A glutamate on one helix of bacterial holo-[acyl-carrier-protein] synthase stands out at this binding site: an acidic side chain beside a patch of phenylalanines. The starting design, a 123-residue nanobody, surrounds it with hydrogen bonds from its CDR2 loop. All structures and binding outcomes here are computed, and none has been checked by experiment.

Target sequence: MVLGVGIDIIEVSRIKQSIENYGERFLNRIYTPDEIEYSNAFKDKKYLHFAARFAAKEAFSKAIGTGLTDGFHFKEISISNKSNGEPHIILSGNTLERYAGEIFHISLSHINDVAVATVIREKI

Starting nanobody: QLQLQESGPGLVKPSETLSLTCTVSGGSSDLELFPSGWIRQPPGKGLEWIGHILGPVSSNYNPSLENRVTISVDTSKNQFSLKLSSVTAADTAVYYCAREDQDEETNKYRLYRGQGTLVTVSS

In silico complex, binder last:
């Protein structure tokens, strides 16, 4: 049964500007080490991957309906990619405990300076 | 120690804009690095998420309120604000500002909230 759906869209340039202004302080506040390593491997395309992951975390927040201020923490939601490039969500900490037994589906897309993420919250 | 304090009018007329400010003290952190937002509790009901921002980077609003809400930041004053337009009696609630941060002693994420301020929408 689908319990929620979230979508988010972000300008890649806004993420790039924050990374340029704050560097590792911004990266370490928002992303997991695995996400940073994966995104950095794309060199001049890294900001696209950072923006898509940011949009995914925000879309997750909308899918659960509680937002950041109640039970959502950026670093407890990690976007990982399978060897074929398929994205999936890995939960940790309190977020994993709270949403145990639920399945989160994710899709990412981008065009120009815009990244979009969709998250579907499901319980079987 | 991080502290959050809401300020603004306690009475707002129907159809007008509710405006609140949250002042952050006891920390030196930049508002762009720490997700900050607003929640509310209508009388006799549970907490409702309004929205949050990460500085000027992004905003994420409750879909039920998205067309009426704006959250903004003034990093120079360590403040962030809420504007909720076209209010009705249904918007009467205790409003709390909130910030996610990491507890230095435990390394766990924690939600810091202000004491809350009652806003009544009434003629």

Residues are numbered sequentially along each chain, not by an antibody scheme. The glutamate is the target's Glu58, and its binder partners are His52, Ser58 and Asn60. CDR1 rests against the target's Tyr22, Phe26 and Arg29, CDR3 reaches its His73, and framework residues cover its loop from Gly65 to Thr69. Each mutant makes one change to the current lead, the best binder so far, beginning with this design.

## Phe34 to Leu

Is changing Phe34 to Leu in CDR1 beneficial, detrimental or neutral?

Prediction: Detrimental. Both side chains lie against the target's Arg29, but in the mutant, binder residues Leu33 and Glu100 lose their backbone hydrogen bonds to that arginine. New contacts from the binder's Val57 and Tyr109 do not compensate. A flat ring may hold the arginine in position better than a branched chain can. Phe34 stays.

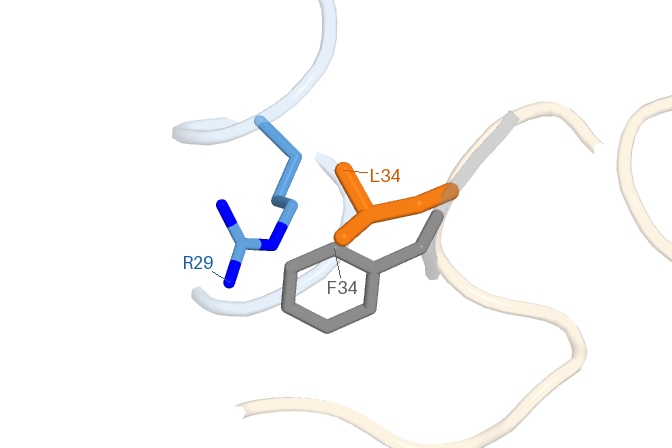
Phe34 to Leu beside target Arg29, with the old side chain gray, the new one orange and the target blue. Each close-up shows one of several predicted models, with close polar atoms joined by dashes; a bond that most other predictions lack is treated as absent in the text.

## Glu100 to Asp

Does changing Glu100 to Asp in CDR3 affect binding?

Prediction: It doesn't appear to. The shorter acid gives up the salt bridge to the target's Arg29, while keeping a backbone hydrogen bond to it and the contacts with target His73. That suggests the salt bridge is dispensable. The starting design remains the current lead.

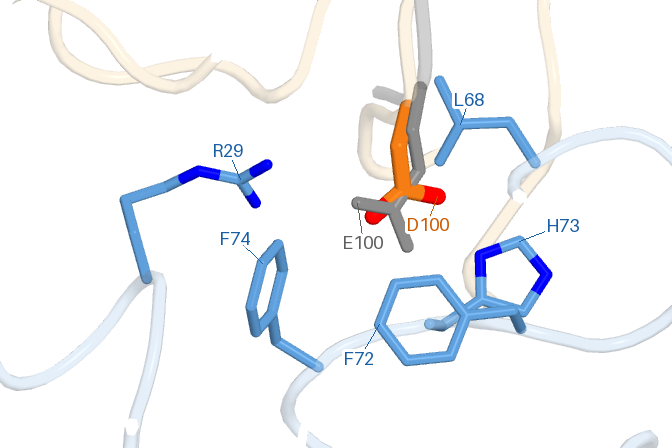
Glu100 to Asp, with target Arg29, Leu68, Phe72, His73 and Phe74.

## Leu54 to Phe

Is binding worse or better with Leu54 changed to Phe in CDR2?

Prediction: Neither; about the same. Leucine nestles against the target's Phe26, Ile30 and Phe54, and the new ring also reaches target Phe74. Meanwhile, the binder's Asn60 loses part of its hold on target Glu58, so gain and loss may cancel. The change is not kept.

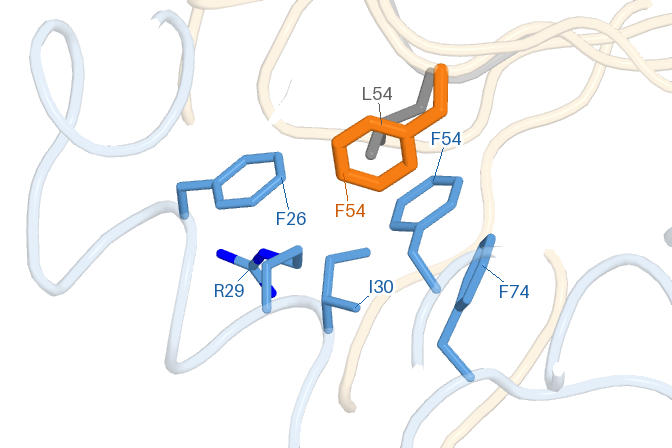
Binder Leu54 to Phe among target Phe26, Arg29, Ile30, Phe54 and Phe74.

## Leu33 to Trp

Is binding gained or reduced on changing Leu33 to Trp in CDR1?

Prediction: Reduced. Leucine fits against the target's Tyr22, Arg25 and Phe26, whereas tryptophan loses Arg25. Other contacts go too, including binder Leu54 with target Phe26 and binder Pro35 with target Leu68. The bulky indole probably disturbs how the neighboring residues settle, and Leu33 stays.

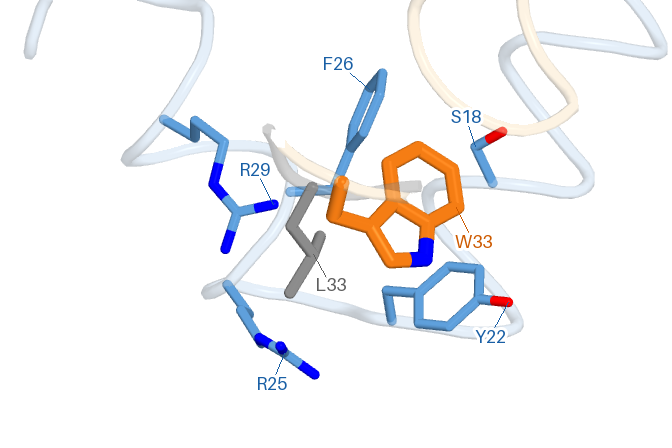
Leu33 to Trp, with target Ser18, Tyr22, Arg25, Phe26 and Arg29.

## Leu111 to Asp

Would changing Leu111 to Asp in CDR3 help or hurt the interaction?

Prediction: Help. Leucine leans on the target's Thr69, while aspartate only grazes Thr69 and His73. The binder's Val57 gains contact with target Phe54, but its Glu100 loses its bonds to target Arg29 and its Tyr109 slips off target Lys75. These contacts don't readily explain the gain, though a small polar residue may suit threonine and histidine neighbors. This mutant becomes the current lead.

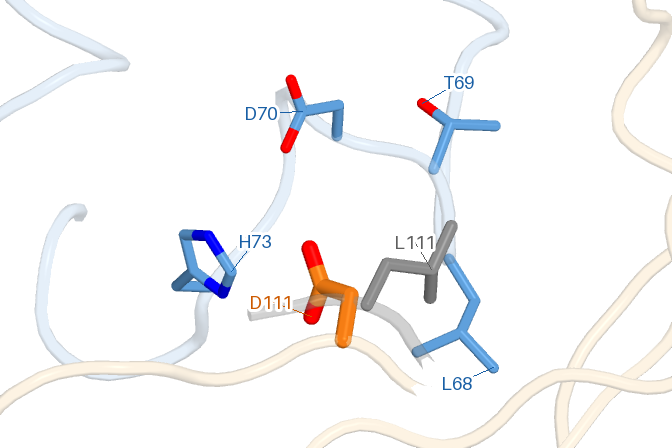
Leu111 to Asp, with target Leu68, Thr69, Asp70 and His73.

## Asn107 to His

Is the Asn107 to His mutant predicted to bind more strongly than the current lead?

Prediction: No, it appears comparable. Either side chain at this CDR3 position merely brushes the target's Lys75, and no other contact shifts. Trading polar groups at the rim seems to matter little, so Asn107 remains.

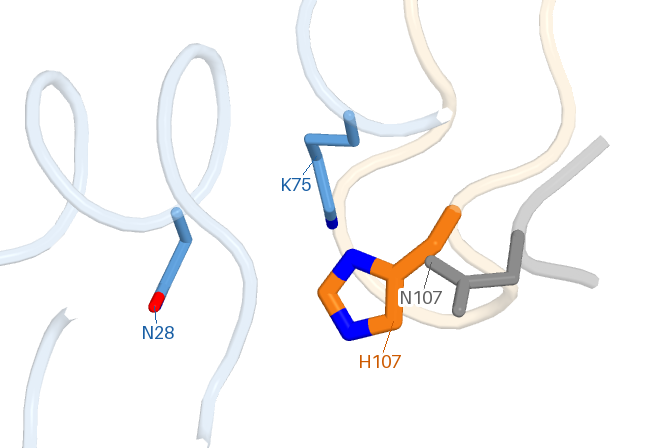
Asn107 to His near target Asn28 and Lys75.

## Ser29 to Gly

Which label fits Ser29 to Gly in the binder's CDR1: beneficial, detrimental or neutral?

Prediction: Detrimental. Neither residue keeps a stable contact with the target, and the only loss is elsewhere, between binder Trp49 and target Gly65. The contacts offer little explanation. Glycine allows more backbone freedom, so it may loosen the loop that positions the binder's Leu33 and Phe34. Serine is retained.

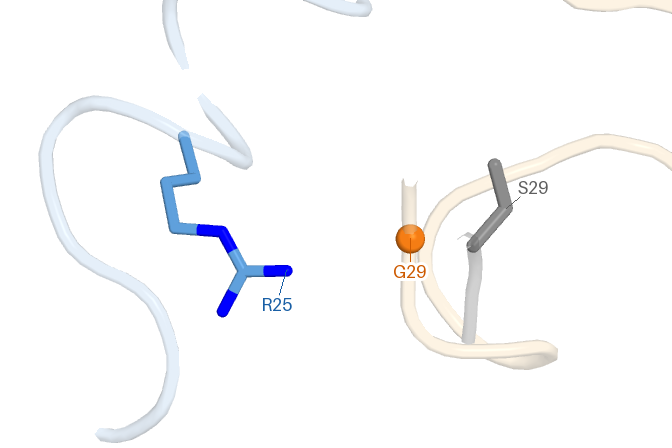
Binder Ser29 to Gly, with target Arg25.

## Asp101 to Ile

Does changing Asp101 to Ile in CDR3 alter how well the nanobody binds?

Prediction: It doesn't seem to. In the current lead, the aspartate forms a salt bridge with the target's Arg29, while isoleucine makes no lasting contact. As at binder position 100, pairing a charge with this arginine appears optional, perhaps because water competes for both partners. The current lead stands.

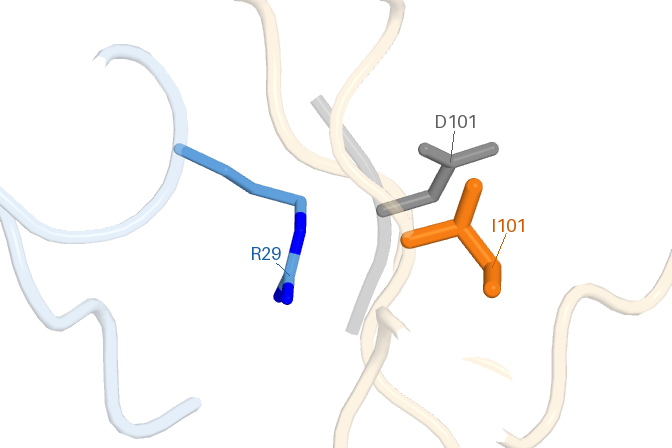
Asp101 to Ile, with target Arg29.

## Asn107 to Gly

Does changing Asn107 to Gly leave binding better or worse?

Prediction: Neither; essentially unchanged. Removing the side chain ends its faint contact with the target's Lys75. Taken with the histidine mutant, this suggests that the CDR3 side chain contributes little. The change is set aside.

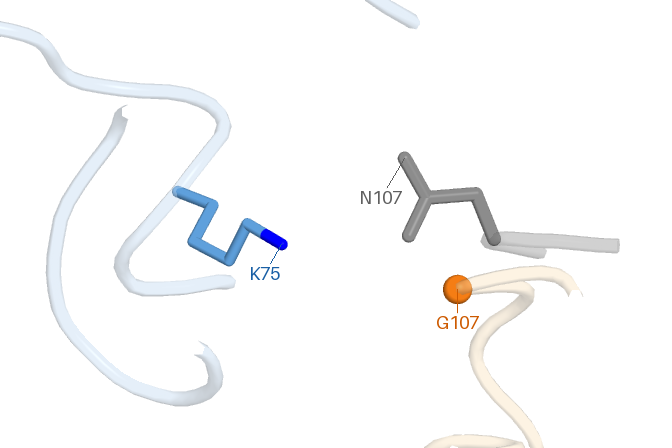
Asn107 to Gly near target Lys75.

## Tyr109 to Trp

With Tyr109 changed to Trp in CDR3, is binding gained or reduced?

Prediction: Reduced. Tyrosine sits against the target's His73. Tryptophan keeps that contact and extends to target Arg29 and Lys75, while the binder's Glu100 regains its salt bridge with Arg29. Those additions don't account for the decline; the larger ring may fit awkwardly despite touching more of the surface. Tyr109 stays.

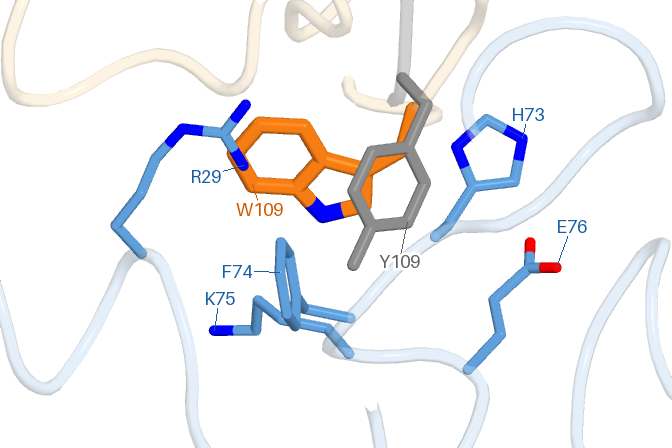
Tyr109 to Trp, with target Arg29, His73, Phe74, Lys75 and Glu76.

## Pro56 to Leu

Would changing Pro56 to Leu in CDR2 help or hurt?

Prediction: Neither, really. Proline skims the target's Arg14, and leucine makes a backbone hydrogen bond to it. That bond does not use the leucine side chain, which may be why the extra hydrophobic surface earns nothing. The current lead keeps its proline.

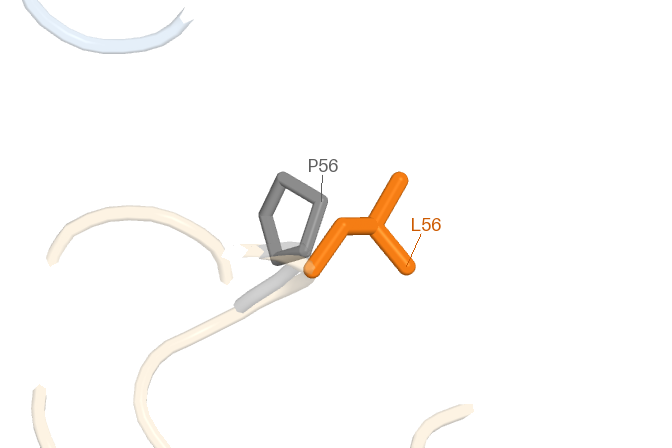
Pro56 to Leu, with no target residue near enough to be drawn.

## Pro35 to Leu

Is the Pro35 to Leu mutant expected to bind the target more strongly?

Prediction: Yes, it appears to. In the current lead, this CDR1 proline contacts only the target's Leu68. Leucine reaches Phe72 and Phe74 as well, plausibly filling a hydrophobic recess more completely. The binder's framework also gains contacts, Ile39 with target Leu68 and Thr69, and Leu47 with Thr69.

These gains seem to outweigh the loss of binder His52's contact with target Gly67 and binder Glu100's hydrogen bond to target His73. The mutant becomes the current lead, carrying both Leu35 and Asp111.

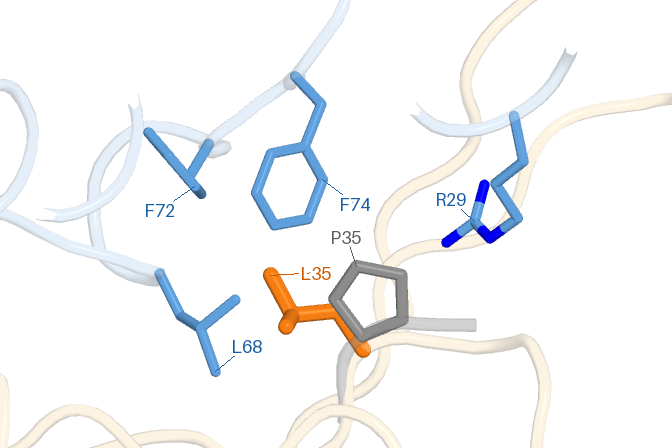
Pro35 to Leu, with target Arg29, Leu68, Phe72 and Phe74.

## Glu100 to Ile

Is Glu100 to Ile in CDR3 a beneficial, detrimental or neutral change?

Prediction: Neutral. By now the glutamate simply rests against the target's His73, and isoleucine exchanges that for a hydrophobic contact with target Leu68. Since both a shorter acid and a nonpolar residue are tolerated, the position seems undemanding. Glu100 remains.

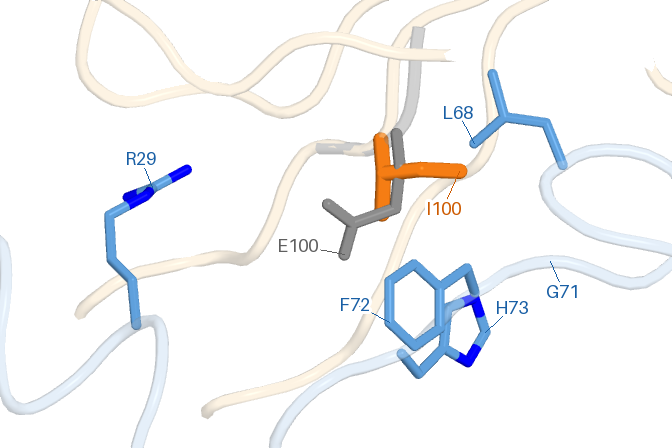
Glu100 to Ile, with target Arg29, Leu68, Gly71, Phe72 and His73.

## Glu104 to Asp

Does changing Glu104 to Asp in CDR3 make a difference to binding?

Prediction: Apparently not. The salt bridge moves from the target's Arg25 to its Arg29, and the binder's Gln102 picks up hydrogen bonds to target Arg29 and Lys75. With neighboring arginines on offer, an acid of either length seems able to find a partner. The current lead is unchanged.

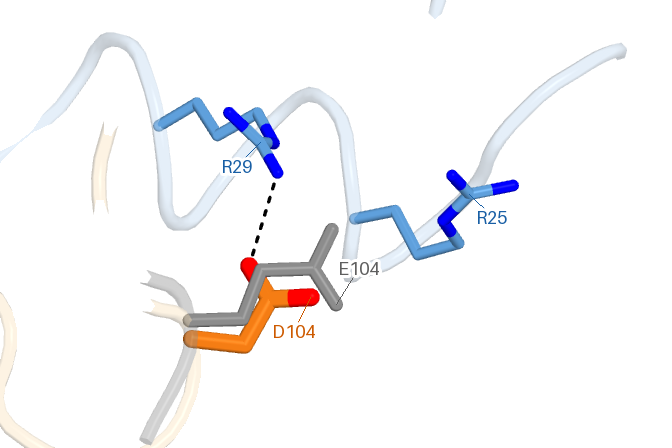
Glu104 to Asp, with target Arg25 and Arg29.

## Ser36 to Trp

Is binding worse or better after changing Ser36 to Trp in CDR1?

Prediction: Worse. Tryptophan, like serine, makes only glancing contact with the target's Leu68, yet the binder's Ile39, Trp49 and His52 all lose their packing against that leucine. Renewed contacts from binder Leu54 and Glu100 do not offset this. The added bulk probably disrupts the fit around Leu68, and Ser36 stays.

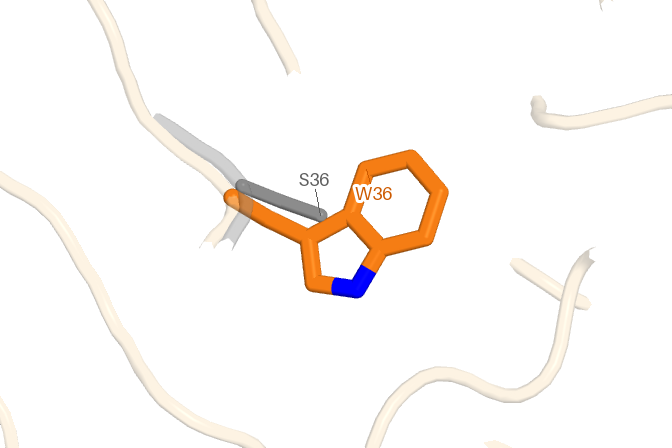
Ser36 to Trp, with no target residue close enough to be shown.

## What the target asks of a binder

The best design overall carries Pro35 to Leu and Leu111 to Asp. It is predicted to bind better than the starting nanobody, with moderate confidence in the modelled interface.

Final nanobody: QLQLQESGPGLVKPSETLSLTCTVSGGSSDLELFLSGWIRQPPGKGLEWIGHILGPVSSNYNPSLENRVTISVDTSKNQFSLKLSSVTAADTAVYYCAREDQDEETNKYRDYRGQGTLVTVSS

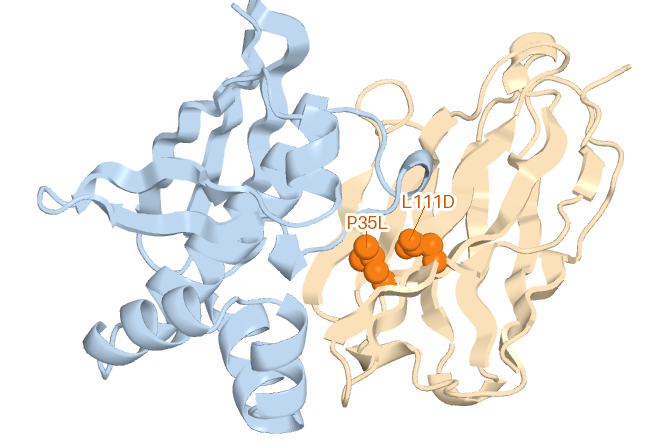
The final complex, with the target pale blue, the binder pale orange and the changed side chains, Leu35 and Asp111, as orange spheres.

The predictions favor a binder that packs closely around the target's Leu68. Leucine at binder position 35 spans that residue and target Phe72 and Phe74, while binder Ile39, Leu47 and Trp49 cover the loop around target Leu68 and Thr69. At binder position 111, aspartate is preferred to leucine, and in the final model it hydrogen bonds to target His73.

They also favor keeping the binder's medium-sized Leu33 against target Tyr22, Arg25 and Phe26, its aromatic Phe34 against target Arg29, and its Tyr109 against target His73. Binder position 54 accepts either leucine or phenylalanine. The polar binder residues His52, Ser58 and Asn60 bond to target Glu58 in both the starting and final models, although no mutant tests them directly.

The changes to avoid, on these predictions, are tryptophan at binder positions 33, 36 and 109, leucine at 34 and glycine at 29. Those tried at 56, 100, 101, 104 and 107 make little difference, even when a salt bridge moves or disappears. Predicted binding at this site seems to depend more on side chains of the right size and shape than on any one charge pair.